# Fitting a helical minibinder to a Rikenella AhpC/TSA protein

The site on this AhpC/TSA family protein from Rikenella posed a problem of mixed chemistry. Its helices, strand and loops presented leucine, isoleucine, methionine and phenylalanine side chains, interspersed with arginines and backbone polar groups. A binder had to cover the greasy surface without stranding those charges and hydrogen-bonding groups away from water.

Target sequence: MTFRNKIGLFYLLACCLLFSCHTPREDIGRIVGSTIVFPRQLITVSIGDDTSVPDTLALIKLVTYIDSDGCDDCSLKILRTWRGFVAEMDSVPSNIECVFIFAPKRIENLKSGLHVHRFDLPVFYDPDGAFERSNPQLPANPLFHTFLLDRDNRVVLVGSPIGNPKMWELYKSTIARLVENGGILPKRDTYDTNCKYVCRDMIVKSFGQQKYHY

Starting 70-residue minibinder: MSIDEQIDDTLNELMTALQLYAILSLNGGGDESDEGLTEENKEEKREVKKEIKRLKKKLRRLERRKRRQQ

This is the structural model for those sequences.
């Protein structure tokens, strides 16, 4: 076997490993800790008086991305539920920016959905798939297209808190720790004992204190 | 691998499993609990619940071992 054959085999194996990680836990592992890029091609759309650009540099960001397949009818329940969530977050002192990214094939469908539901917050429109191209770590499964970002746009949680009490408990605990640490969680490889204790405390609160029937 | 490293790895595995279990535990009004999940996702929800229990037991064993070493 020649040296060139060993190098070619190594690249083939590395490529296979990059494209073969499709278990849901592996998908979460690829997303968590990665940095989300907001490409310049995103277009701000608003039907309300607030025409500002969504603040992708806020201390804490909650991102919901709905791809073109999910934007047919732009589910009426999701827009109303999210508007209520944002209003609830605005009623308390928090540093959370809720960022919405929609990719319907036609902008008229987006504007119609926003209008029908009085969703008067500015959102991003992505007509050309730039968000997915800029973030290749995102899997196709839409259950993984809602995430919580720290101040550096690193993913700290995956999953939607909407209609999901277990996920909302994880969100509340994580947000409290982000606020206490200036918008960032210590990385595991920085030997920060607070990260270890926070993860342990969240596990106890989220699982050992509650009984669930599923 | 040191006991602290084993604890850290177990906590990371447990946090990933808890996120997945939460994602698959939709609760949008009772009749939406497992609705919209594929049969593959329903099976994954059952398997990750078992894994959470295993990881909790493993974590308790590791923490006892660490206490004895101190």
């Amino acid at each position: 076997m020649t040296f060139r054959n060993k190098i070619g085999l190594f690249y083939l194996l590395a490529c296979c490993l990059l494209f073969s990680c499709h278990t849901p836990r592996e998908d979460i592992g690829r997303i968590v800790g990665s940095t989300i890029v907001f490409p310049r091609q995103l277009i701000t759309v608003s039907i309300g008086d607030d025409t500002s650009v969504p603040d992708t540099l806020a201390l804490i960001k909650l991102v919901t991305y709905i791809d073109s397949d999910g934007c047919d009818d732009c589910s009426l329940k999701i827009l109303r539920t999210w508007r209520g969530f944002v209003a609830e977050m605005d009623s308390v002192p928090s540093n959370i920016e809720c960022v919405f990214i929609f990719a319907p094939k036609r902008i008229e469908n987006l504007k119609s959905g926003l209008h029908v539901h009085r969703f008067d917050l500015p959102v991003f429109y992505d007509p050309d798939g730039a968000f997915e191209r800029s973030n290749p770590q995102l899997p196709a499964n839409p259950l993984f297209h809602t995430f919580l970002l720290d101040r550096d746009n690193r993913v700290v949680l995956v999953g939607s808190p909407i209609g999901n009490p277990k996920m909302w408990e994880l969100y509340k605990s994580t947000i409290a720790r982000l606020v206490e640490n200036g918008g960032i969680l210590p990385k595991r490889d920085t030997y920060d004992t607070n990260c270890k204790y926070v993860c342990r405390d969240m596990i106890v609160k989220s699982f050992g204190q509650q009984k669930y029937h599923y | 691998m040191s006991i602290d490293e084993q604890i850290d790895d177990t906590l990371n595995e447990l946090m990933t499993a808890l996120q997945l279990y939460a994602i698959l535990s939709l609760n949008g009004g009772g009749d939406e609990s497992d609705e919209g999940l594929t049969e593959e996702n329903k099976e994954e929800k059952r398997e990750v619940k078992k894994e959470i229990k295993r990881l909790k037991k493993k974590l308790r064993r590791l923490e006892r071992r660490k206490r004895r070493q101190q």

All structures and binding outcomes here were predicted by computer, not measured. Each mutant carried one swap in the binder and was compared with the running best, initially the starting design.

## 1. S25Y

The S25Y mutant was predicted to bind less avidly than the running best. S25, on the binder's first helix, had rested against target K166, but with tyrosine there the binder could not be placed reliably. The ring may have been too bulky, although no dependable structure showed a clash. Serine stayed.

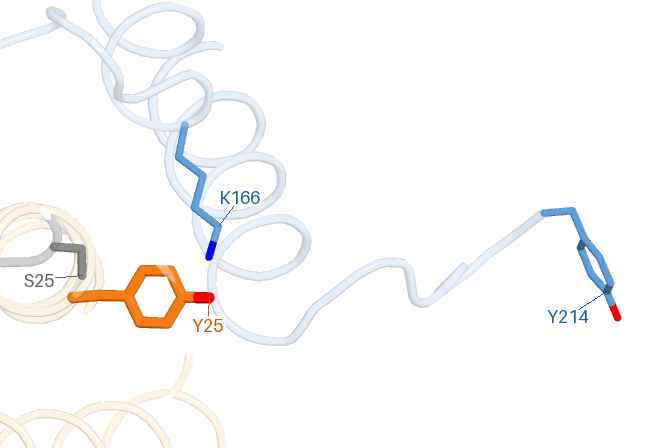
S25Y near target K166 and Y214, with the old side chain in gray, the new one in orange and target residues in blue. Dashes in these pictures mark polar contacts in a single prediction; the discussion ignores those that don't recur across predictions.

## 2. L37F

Modelled binding after L37F moved neither up nor down appreciably. Neither side chain at this binder loop position held a lasting contact with the target. The pose shifted, bringing binder L18 against target L170, while binder L20 left target F144 and binder E44 left target P24. Those changes may have offset one another, and the swap was dropped.

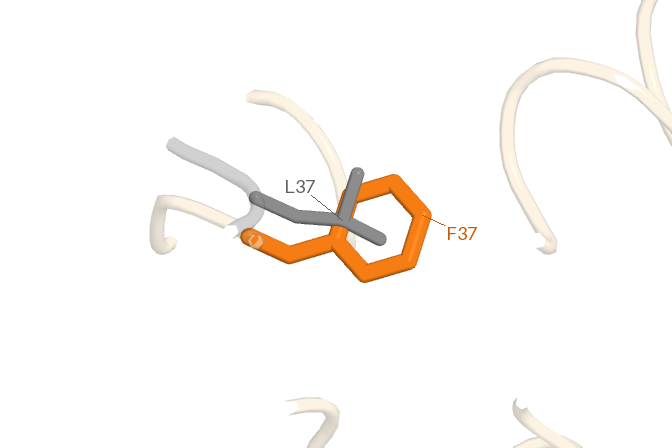
L37F, with the old binder laid onto the new pose and no target residue near enough to draw.

## 3. N27E

With N27E, the binder's engagement was expected to be impaired. N27, on the first helix, had made a backbone-to-backbone hydrogen bond with target G163, and the mutant gave no trustworthy pose. Glutamate has the same backbone groups, so that bond alone did not explain the result. Perhaps a negative charge was unwelcome beside a largely nonpolar patch. The swap was rejected.

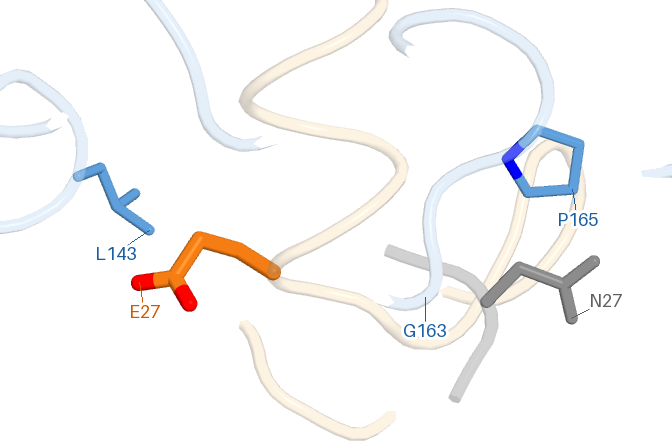
N27E laid onto the earlier design's pose, with target L143, G163 and P165.

## 4. D8Q

The D8Q mutant was predicted to bind much as the running best did. On the binder's first helix, aspartate had lain against target R188, whereas glutamate met target C195 in a shifted pose that also brought binder M15 to target L170. The charge seemed dispensable in this arrangement, but removing it offered no advantage, so aspartate remained.

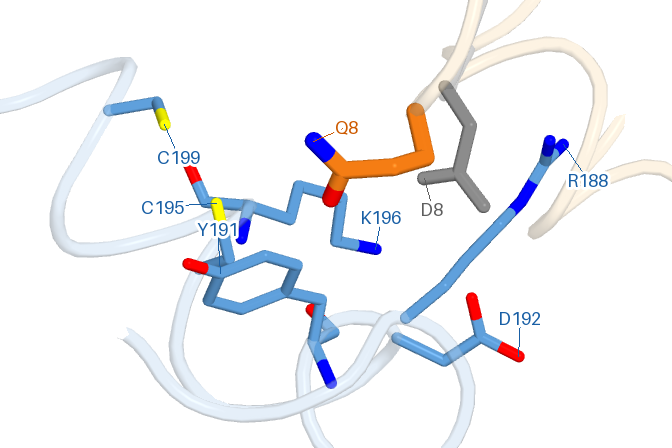
D8Q among target R188, Y191, D192, C195, K196 and C199.

## 5. L14A

Computed binding after L14A stayed about level. The leucine, on the binder's first helix, had only grazed target I203, while the smaller alanine settled against it. Evidently the larger side chain had contributed little to the interface. The running best was unchanged.

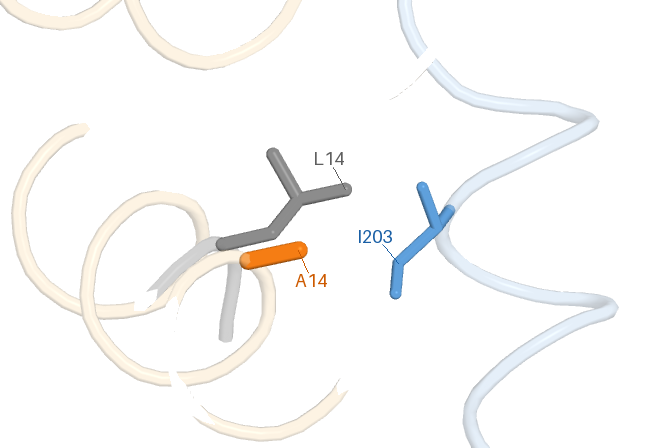
L14A beside target I203.

## 6. I23S

I23S was expected to weaken engagement with the target. I23, on the binder's first helix, had nestled among target L143, F144, G159 and M167, and with serine the model found no convincing placement. A branched hydrocarbon suits such a nonpolar hollow. A short hydroxyl side chain probably left it underfilled and was costly to take out of water. Isoleucine was retained.

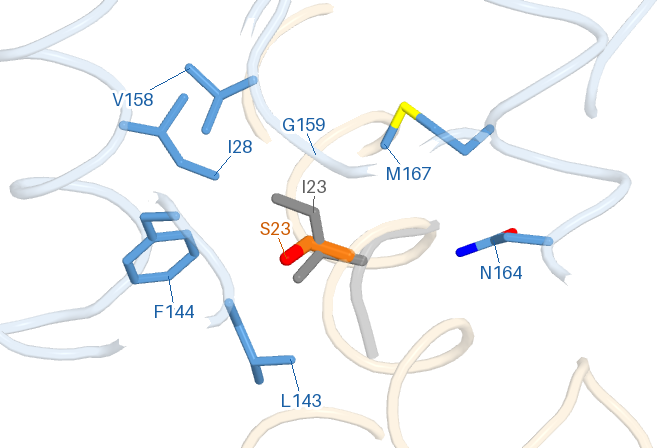
I23S laid onto the earlier design's pose, with target residues including L143, F144, G159 and M167.

## 7. K45G

The K45G mutant was predicted to bind about as avidly as the running best. Neither residue at this position on the binder's second helix engaged the target consistently. As the pose shifted, binder M15 and L18 reached target L170, while binder L20 and E44 lost target F144 and P24, respectively. Glycine tends to destabilize helices, but no net penalty appeared. The swap was not kept.

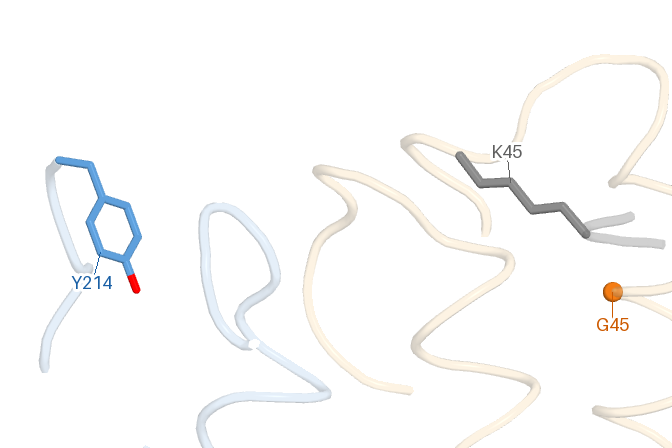
K45G with target Y214.

## 8. Y21L

Per the model, binding after Y21L hardly moved. The tyrosine, on the binder's first helix, had merely brushed target K166, and leucine found no lasting partner in a shifted pose. There had apparently been little to lose, and tyrosine stayed.

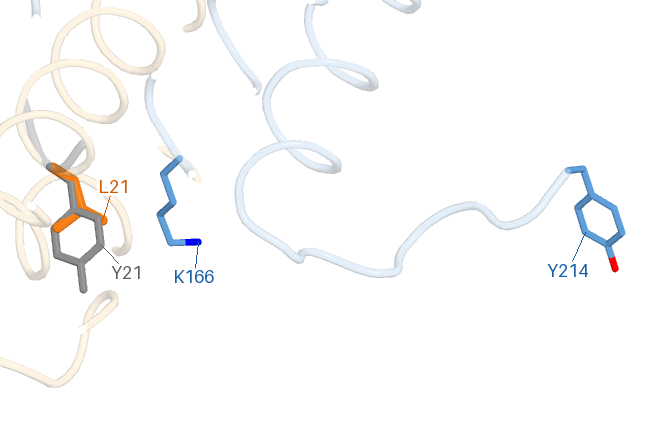
Y21L near target K166 and Y214.

## 9. K53I

With K53I, engagement was expected to be preserved. The lysine, on the binder's second helix, had just skimmed target F207. Isoleucine made no stable contact, and binder L20 lost its contact with target F144. Extra hydrophobicity presumably bought nothing without a surface to bury against. The swap was set aside.

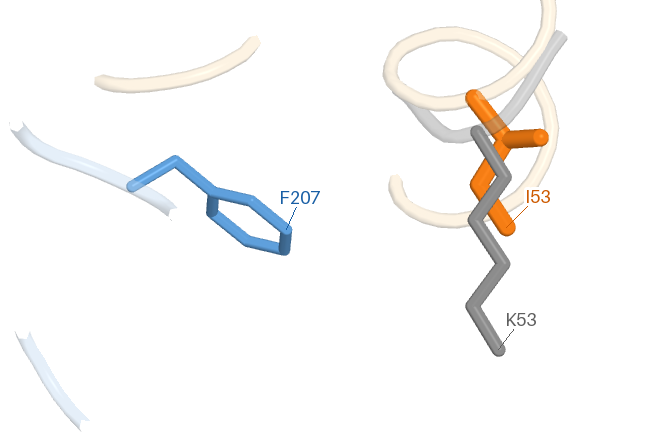
K53I near target F207.

## 10. N27M

The N27M mutant was predicted to bind more avidly than the running best. This first-helix position gave up its backbone hydrogen bond to target G163, and methionine instead lay against target P24. In the shifted pose, binder L24 and N41 also gathered around that proline, and binder M15 reached target L170. Meanwhile binder D8 left target R188, and binder T16 left target R25 and I28.

A flexible, uncharged side chain suits proline's hydrocarbon ring, which might explain why methionine fared better than glutamate here. The gain could also have come from the wider rearrangement. N27M was carried forward.

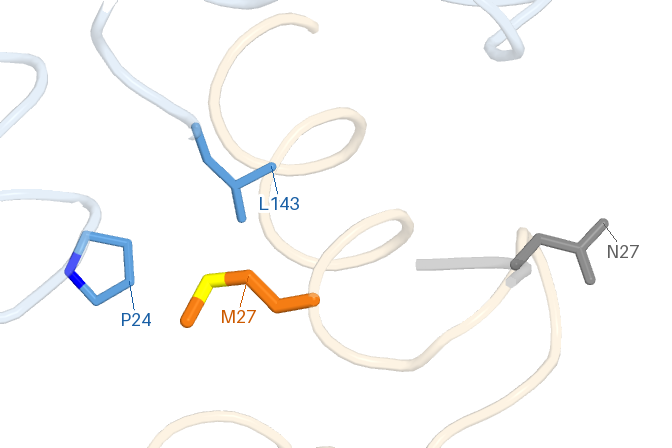
N27M with target P24 and L143, the old binder laid onto the new pose.

## 11. T16F

Modelled binding after T16F moved sharply upward. In the running best, threonine at this first-helix position had no persistent target contact. Phenylalanine reached R25, I28 and G29 on a target helix. Glycine leaves room on a helix surface, and the ring plausibly occupied that space while covering the isoleucine and the aliphatic part of the arginine. T16F joined N27M in the running best.

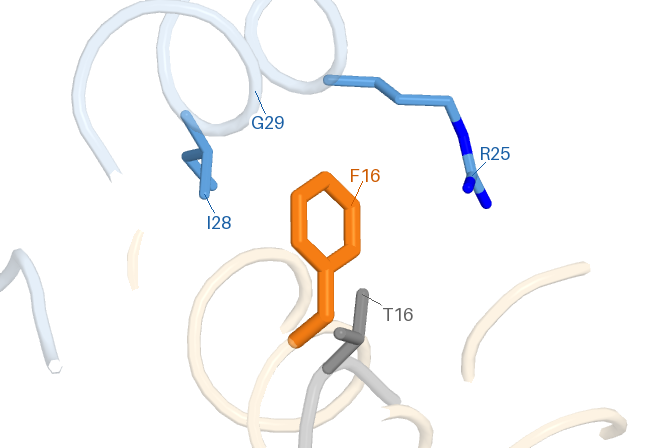
T16F against target R25, I28 and G29.

## 12. F16V

With F16V, engagement was expected to be impaired. Where the binder's ring had spanned target R25, I28 and G29, valine scarcely reached I28. Binder M15 also lost a contact with target L185. Binder L59 and E63 picked up target R200, the latter through a salt bridge, but this did not compensate.

Valine is nonpolar yet about the size of threonine, so the comparison suggested that this position needed reach and breadth as well as hydrophobicity. Phenylalanine stayed.

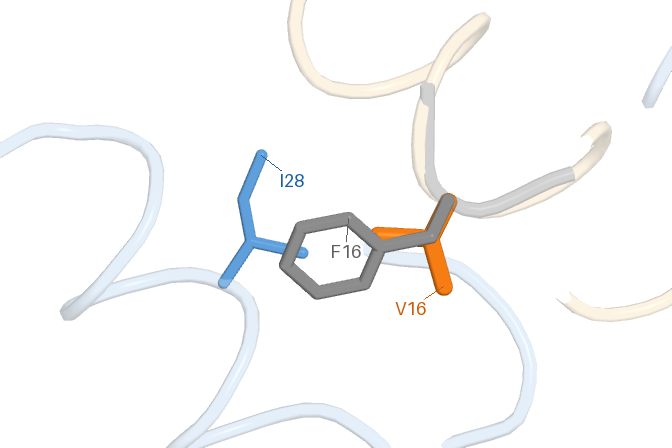
F16V beside target I28, with the old binder laid onto the new pose.

## 13. E40S

The E40S mutant was predicted to bind about as well as the running best. Glutamate, on the binder's second helix, had made only glancing contact with target T23, and serine had no regular partner. The position appeared peripheral, and the swap was not adopted.

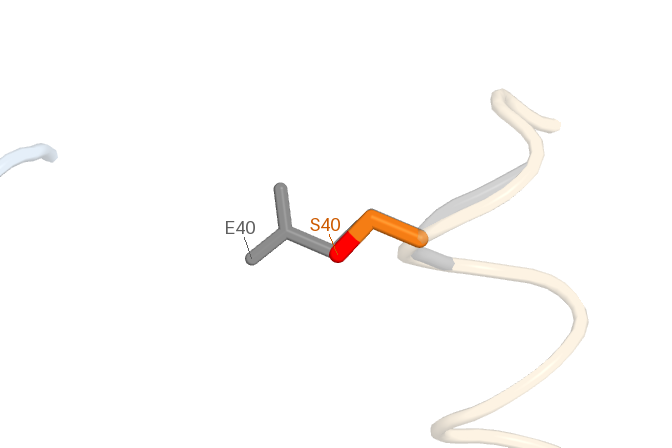
E40S, with the old binder laid onto the new pose and no target residue close enough to show.

## 14. N41E

Computed binding after N41E was essentially unchanged. Asparagine, on the binder's second helix, had leaned on target P24, whereas glutamate only brushed it in a shifted pose. That particular contact with the proline therefore seemed to matter little. Asparagine remained.

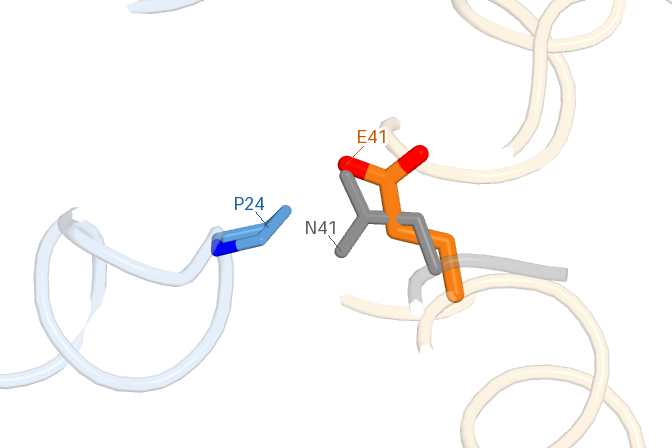
N41E beside target P24.

## 15. M15L

M15L was expected to enhance engagement. In the running best, this first-helix methionine had rested on target L185, while leucine sat against target L170. The pose shifted and new contacts formed earlier along the helix: binder D8 met target P186, binder D9 met target R188, and binder N12 hydrogen-bonded to target R177.

Both side chains are nonpolar, so shape was the likelier cause, with the shorter, branched leucine perhaps letting this stretch of helix seat more closely. The swap was kept.

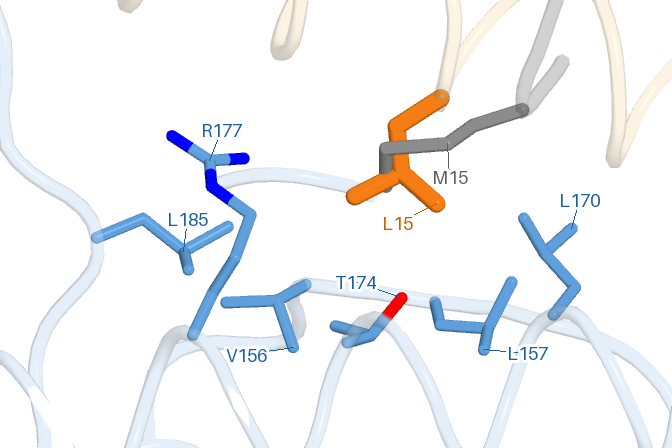
M15L among target V156, L157, L170, T174, R177 and L185.

## The overall best design

The best design combined N27M, T16F and M15L. It was predicted to bind far better than the start, and its interface was modelled with confidence.

Final sequence: MSIDEQIDDTLNELLFALQLYAILSLMGGGDESDEGLTEENKEEKREVKKEIKRLKKKLRRLERRKRRQQ

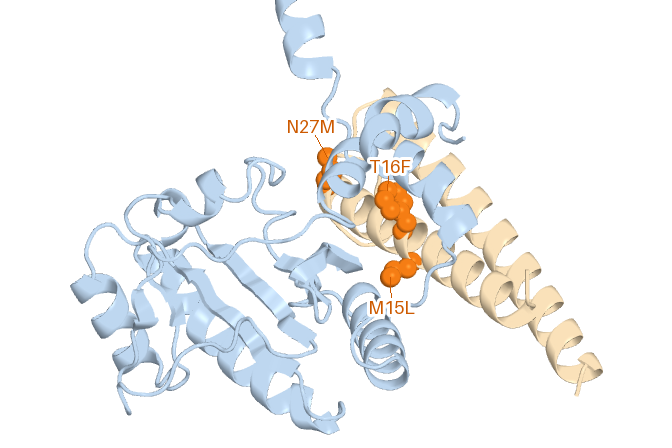
The whole final complex, with the target in pale blue, the binder in pale orange and side chains that differ from the start as orange spheres.

## What this target wanted from a binder

The predictions favored a largely nonpolar face on the binder's first helix. They preferred a broad aromatic ring at position 16 over target R25, I28 and G29, leucine at 15 against target L170, and a flexible nonpolar side chain at 27 against target P24. They also favored keeping hydrophobic I23, which ended up against target I28 and F144. Binder L18, L20, L24 and L26 extended this face, and binder Q19 hydrogen-bonded to the backbone of target V158, though none of these was varied.

Polar partners met the target's arginines in the final model: binder D8 and N12 at R177, binder D9 at R188, and binder E44 and E51 at R25. Their individual worth in that pose was untested.

In the binder, the predictions argued against small residues at 16, serine at 23, glutamate at 27 and tyrosine at 25. The swaps tried at 8, 14, 21, 37, 40, 41, 45 and 53 made little difference. Hydrophobic side chains were favored where their size and shape let them reach and fit the target's nonpolar surface.